A binder for this site on the PilL N-terminal domain-containing protein from Enterobacteriaceae has to cover leucine, proline and aromatic side chains while accommodating the polar and charged groups among them. All structures and binding effects described here are computed rather than measured.

Target sequence: MPEVVRYDRYLLINTRPDEAQRNPLHQVVNINLPLNLKLTVGDAFTWLLKQSGYSLCADDHPTQFLAGKPLPLSQYRLGPMRLEEALKTLAGPGWLMQTDVLNREVCFHLNTSGTGDYHA

Starting minibinder, 67 residues: NKEKKLKELREEAEERYKEMVEIFKEESEKPKGDEDALQELKDFKDVLVKNLIREVKNKAKEILEEN

Predicted structure:
């Protein structure tokens, strides 16, 4: 099992320094958010990204729409997993993640192949 | 009507903020004895407040741009 040192904290980070220096989105995270707070997906995104140097795209309508959704209770506890995988998990299967390394931003957009599926 | 939607948005945001403050006040009053735990709680509250403000601004912008 992972060698994560458990803290009674909302965010646990366990990463090797050389891996985090090369790609902060590869650091391993483990979140355990308080169930008595009514959180959004954006709250979880921002909290997860807090120590990565990345931020969520501010002026991107699809990203802000996703961020405004209520956080499902099953997602208050995630990990241990890579930060990039946690972000994708929070977004859900219909969304694609894009990273901007220069601006240190993460955006999301809908997977158009998934939106064309319907029953005749 | 835009004015009604903006009023409702503000009232909902104020209620959410009040509930959040009450929860964090209760959490901060628990005996911890750990300075790092209190700082993490304050940092988490700050994230939630900033996100609430951003959400309200984005929704208000959408309401104003309805035409």
């Amino acid at each position: 099992m992972p060698e994560v040192v458990r803290y009674d904290r909302y965010l646990l980070i366990n990463t090797r320094p050389d891996e985090a220096q090369r790609n902060p989105l590869h650091q391993v995270v483990n979140i355990n958010l308080p169930l008595n707070l009514k959180l959004t997906v954006g709250d979880a995104f921002t909290w997860l990204l807090k120590q990565s140097g990345y931020s969520l795209c501010a002026d991107d309508h699809p990203t802000q729409f996703l961020a405004g959704k209520p956080l499902p209770l099953s997602q208050y506890r995630l990990g241990p997993m890579r930060l990039e995988e946690a972000l994708k998990t929070l977004a859900g299967p219909g969304w694609l993640m894009q990273t901007d390394v220069l601006n240190r931003e993460v955006c999301f957009h809908l997977n158009t192949s998934g939106t064309g599926d319907y029953h005749a | 009507n835009k004015e009604k939607k903006l009023k409702e948005l503000r009232e909902e945001a104020e209620e959410r903020y009040k509930e959040m403050v009450e929860i964090f006040k209760e959490e901060s009053e628990k005996p911890k004895g750990d300075e790092d735990a209190l700082q993490e709680l304050k940092d988490f509250k700050d994230v939630l407040v900033k996100n609430l403000i951003r959400e309200v601004k984005n929704k208000a912008k959408e309401i104003l741009e309805e035409n």

Initially, I23 and F24 of binder helix 1 rest on target L37. Helix 2 sets E40, D43, F44 and V47 around target W47, while binder N51 hydrogen-bonds to target D43.

The predicted binding outcome for I23R, compared with the starting design, is a wash. Arginine retains the isoleucine's packing against target N36 and L37 and adds hydrogen bonding to the N36 backbone, with no net benefit. The parent sequence, meaning the best design so far, is unchanged.

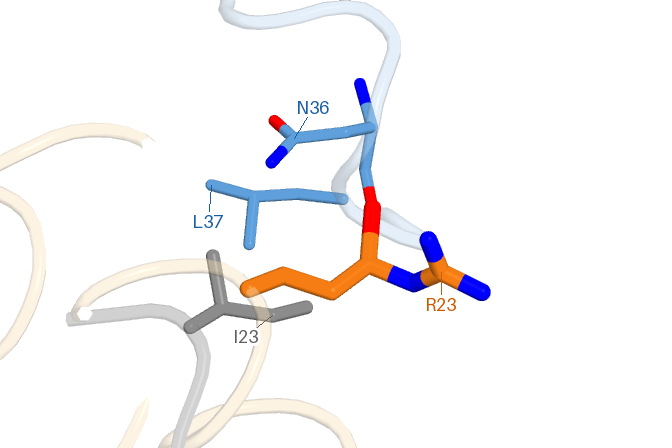
I23R beside target N36 and L37, with the old side chain gray, the new one orange and target residues blue. Each close-up shows one of several predicted models, with close polar atoms joined by dashes; the text goes by what most predictions agree on, which may be fewer bonds.

If D36E/E40R/F44Y is introduced, the expected verdict is impaired binding. No reliable pose emerges. Binder D36 has no stable contact to lose, but E40R reverses a charge beside target R9, and F44Y adds a hydroxyl near target L33, P34 and W47. Either could be responsible.

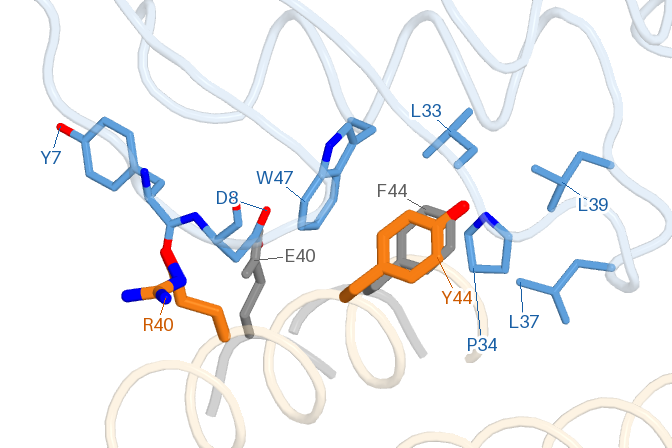
F44Y and E40R with target Y7, D8, L33, P34, L37, L39 and W47.

With F44L, predicted affinity improves. Leucine keeps the phenylalanine's contacts with target L33, P34 and W47 and gives up Y10. A smaller aliphatic group may fit this hydrophobic patch more comfortably than a rigid ring. F44L enters the parent sequence.

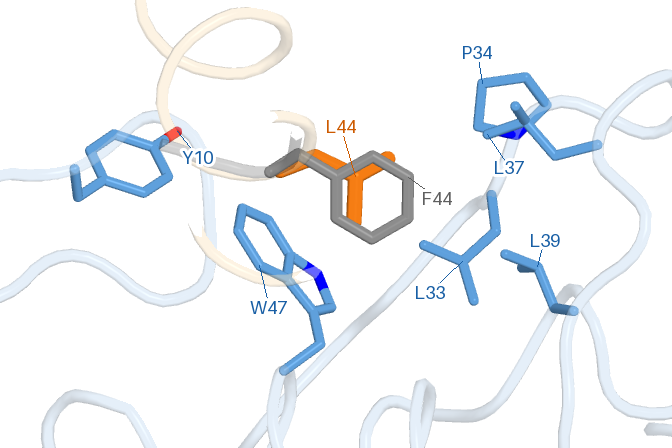
F44L among target Y10, L33, P34, L37, L39 and W47.

Against the parent sequence, K2L/G33D/I53K is a modelled loss. None of these positions touches the target consistently, before or after, and binder N51 even gains a hydrogen bond to the backbone of target G42. The contacts do not explain the result.

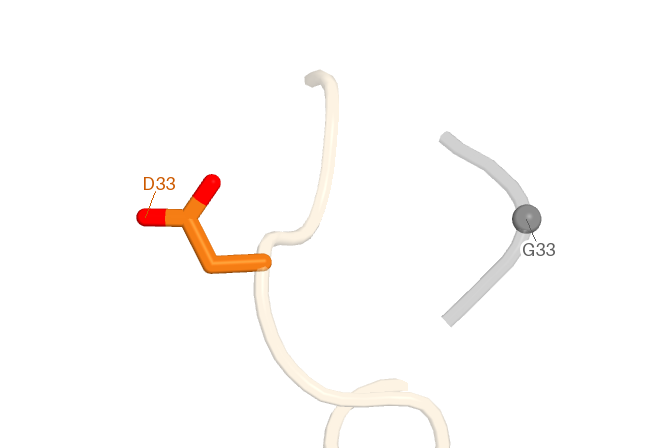
G33D, with the old binder laid onto the new pose and no target residue close enough to draw.

Introducing D46E/V47A/N58F is expected to improve binding. In a shifted pose, binder F58 reaches target D59, H61 and Q64, where asparagine had no lasting contact. Binder A47 keeps valine's partners, target T46 and W47, E46 stays uninvolved, and binder K50 now meets target T46. The ring may extend the interface while alanine lets helix 2 settle differently, but neither effect is isolated. All three substitutions are carried forward.

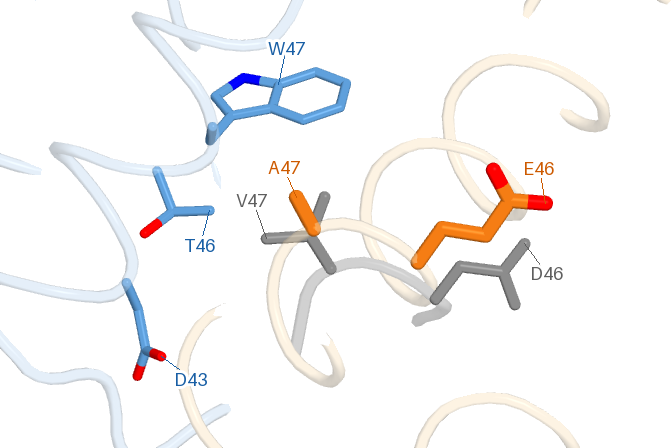
V47A and D46E with target D43, T46 and W47.

For F58R, computed affinity worsens sharply. The ring lying against target D59, H61 and Q64 is gone, and the binder can no longer be placed with confidence. Although D59 offers an opposite charge, this surface appears to prefer phenylalanine's flat face to a flexible cation.

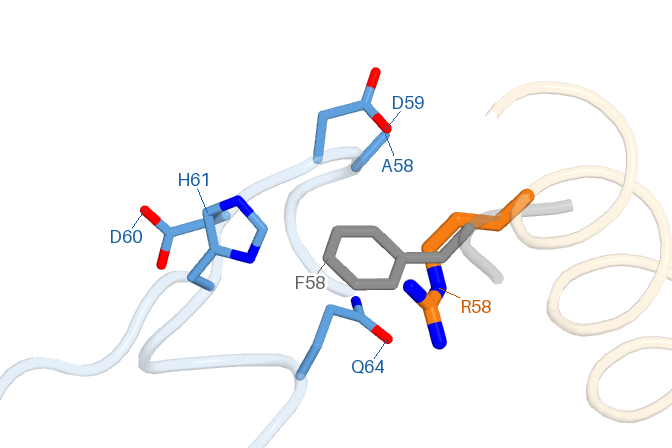
F58R near target A58, D59, D60, H61 and Q64.

The predicted outcome for I23V/A47I/F58R is a large loss relative to the parent sequence. Binder V23 touches target N36 and L37, and I47 retains target T46 and W47, but R58 keeps only target Q64. Binder K50 and N51 also lose packing. Arginine is a likely contributor, given its effect alone.

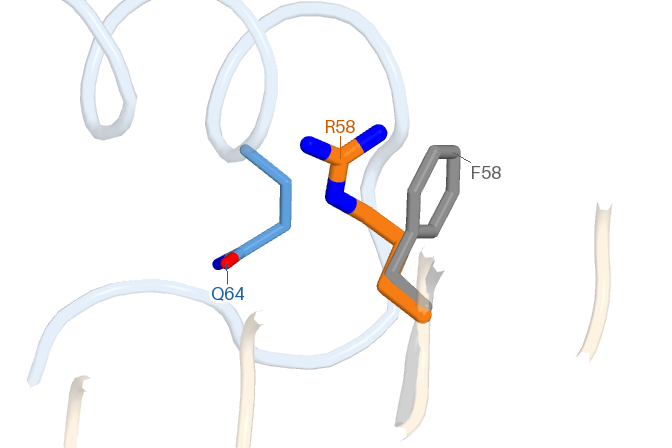
F58R and target Q64, with the old binder laid onto the new pose.

If N51T is introduced, binding is expected to suffer severely. In the parent sequence, this asparagine lies against target G42 and hydrogen-bonds to target D43 and T46. The variant has no dependable pose. Shorter and branched, threonine probably cannot reproduce the amide's reach and geometry.

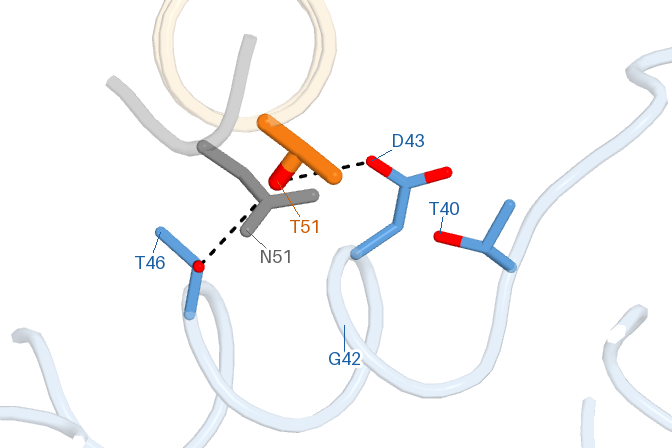
N51T facing target T40, G42, D43 and T46.

With R54A/F58W/E62R, modelled affinity worsens. Alanine forfeits binder R54's packing on target L56 and its hydrogen bond to Q64. Tryptophan keeps target H61 and Q64 but not D59, and binder R62 touches target H61 without glutamate's hydrogen bond. The lost polar contacts may matter, so tryptophan cannot be judged separately.

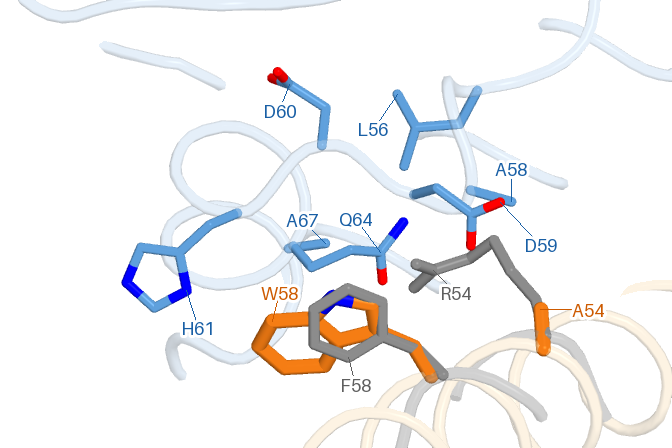
F58W and R54A with target residues including L56, D59, H61 and Q64.

Compared with the parent sequence, K50M/N51R/K61G is a large predicted loss. Its placement is uncertain. The substitutions remove the lysine resting on target T46, the asparagine bonded to target D43 and T46, and the lysine paired with target D59. Any of these could contribute.

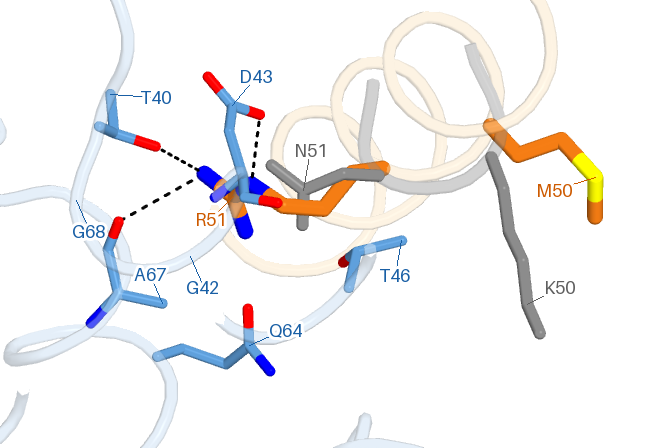
N51R and K50M with target residues including T40, G42, D43 and T46.

For L44K/L48V/N51H, the computed verdict is severe impairment. No convincing complex forms. Plausible costs include a charge in the hydrophobic patch at target L33, P34 and W47, a shorter side chain where leucine met target L39 and D43, and loss of the binder's N51 amide.

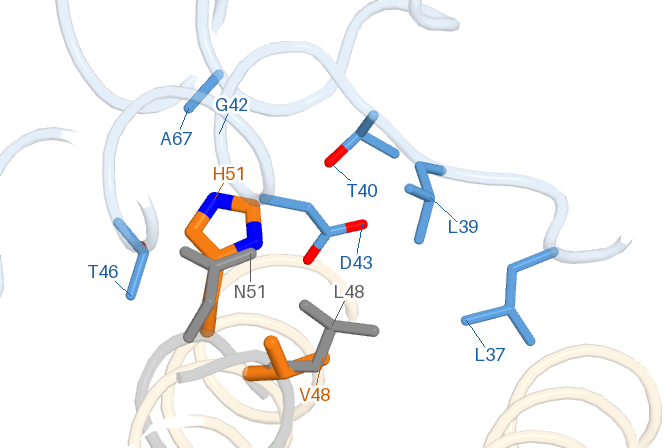
N51H and L48V with target residues including L39, G42, D43 and T46.

With E27S/D43V/N51Q, predicted affinity falls steeply. The pose is unresolved. In the parent sequence, E27 only grazes target P34 and N36, while binder D43 lies against target W47 and K50. Glutamine preserves an amide but may hold it too far out, although the accompanying substitutions prevent a firm assignment.

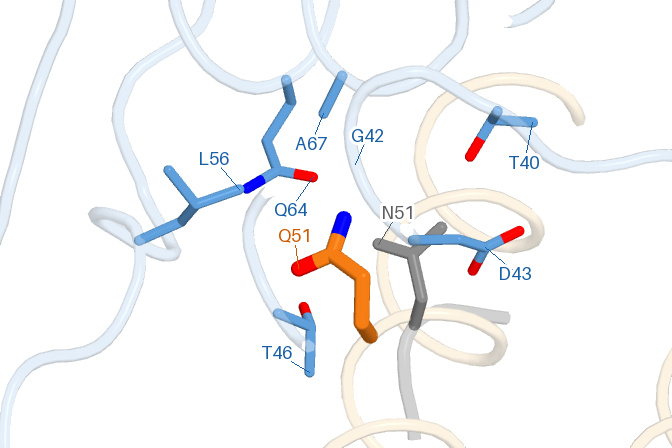
N51Q with target residues including T40, G42, D43 and T46.

The modelled outcome for I23M/D43F/F58N is a large loss against the parent sequence. The replaced side chains contact, respectively, target L37, target W47 and K50, and the patch around target H61. Their replacements give no trustworthy pose. Removing binder F58 is a reasonable suspect, though not the only one.

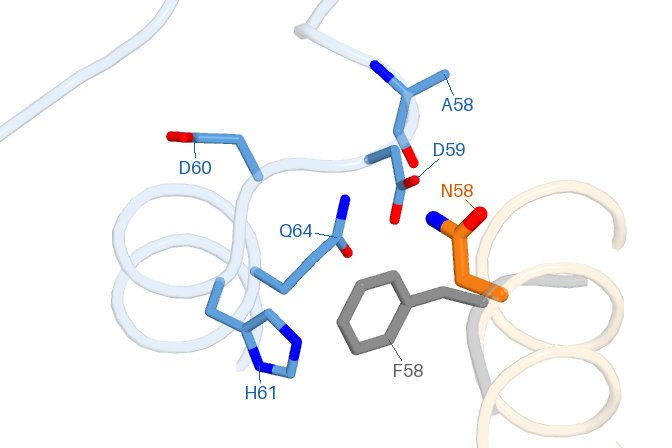
F58N near target A58, D59, D60, H61 and Q64, with the variant laid onto the earlier design's pose.

If F24L is introduced, binding is predicted to improve. Leucine meets target L37 just as phenylalanine does. Elsewhere, binder I23 regains target N36, binder E27 settles against target P34, and binder E46 forms a salt bridge with target K50. Reduced bulk may let helix 1 seat better against the target loop. F24L joins the parent sequence.

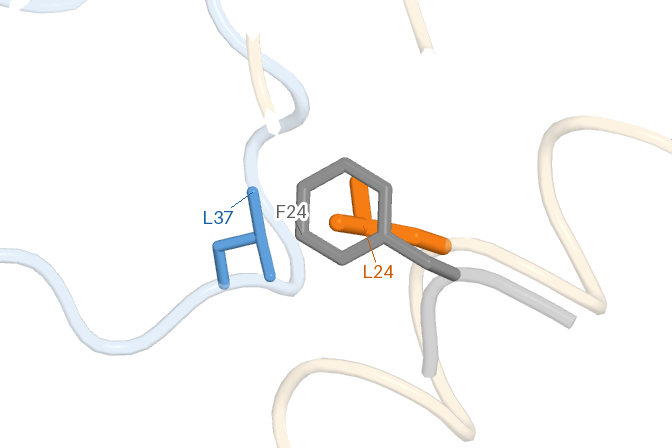
F24L beside target L37.

With I23V/S28A/P31V, computed affinity improves. Binder V23 retains target N36 and L37, A28 makes no more contact than serine, and V31 newly brushes target R9. Binder N51 gains a hydrogen bond to target T40, while F58 loses target D59. The benefit may be indirect, perhaps through the shape of helix 1. All three substitutions are kept.

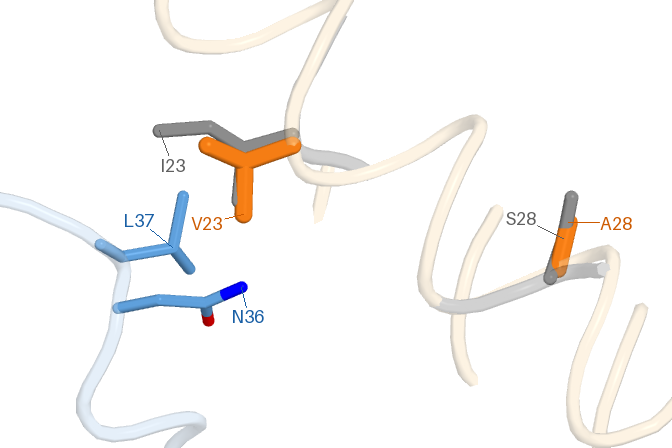
I23V and S28A with target N36 and L37.

The expected binding outcome for M20I is about even with the parent sequence. Both side chains only skim target L37. New hydrogen bonds from binder R16 and E27 to the target loop may offset the loss of binder L24's contact with target L37 and N51's bond to target T40. The substitution is not retained.

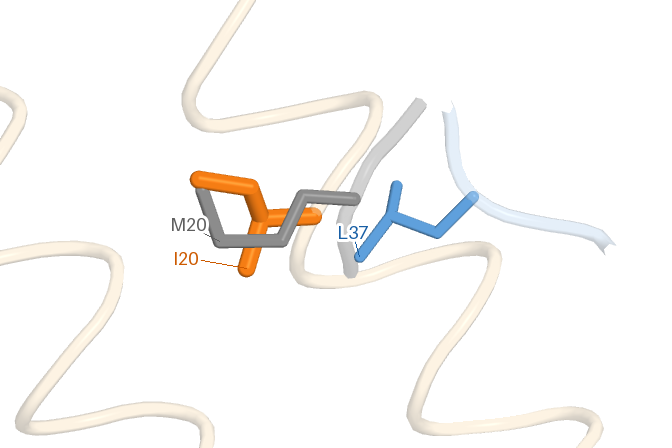
M20I beside target L37.

The best design overall carries I23V/F24L/S28A/P31V/F44L/D46E/V47A/N58F. It has a confidently modelled interface and is predicted to bind far better than the starting design.

Its sequence: NKEKKLKELREEAEERYKEMVEVLKEEAEKVKGDEDALQELKDLKEALVKNLIREVKFKAKEILEEN

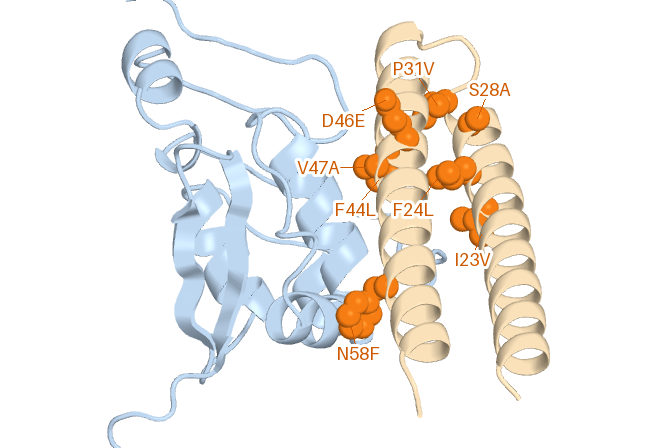
The whole final complex, with the target pale blue, the binder pale orange and side chains that differ from the start as orange spheres.

For this target, the predictions favor moderately sized aliphatic side chains over the hydrophobic patch. Leucine outperforms phenylalanine both at binder position 24, against target L37, and at 44, against target L33 and W47. Binder V23, A47 and L48 complete this face, although their individual contributions are not isolated.

Further along helix 2, the predictions favor asparagine at 51, hydrogen-bonding to target T40 and D43, and phenylalanine at 58, against target H61 and Q64. Around them, binder E46 and K61 pair with target K50 and D59, while binder R54 and E62 hydrogen-bond to target Q64 and H61. The clearest things to avoid are threonine at binder position 51 and arginine at 58. Other replacements at those positions, and positive charge at binder 40 or 44, also look unfavorable, but that evidence comes only from combined substitutions.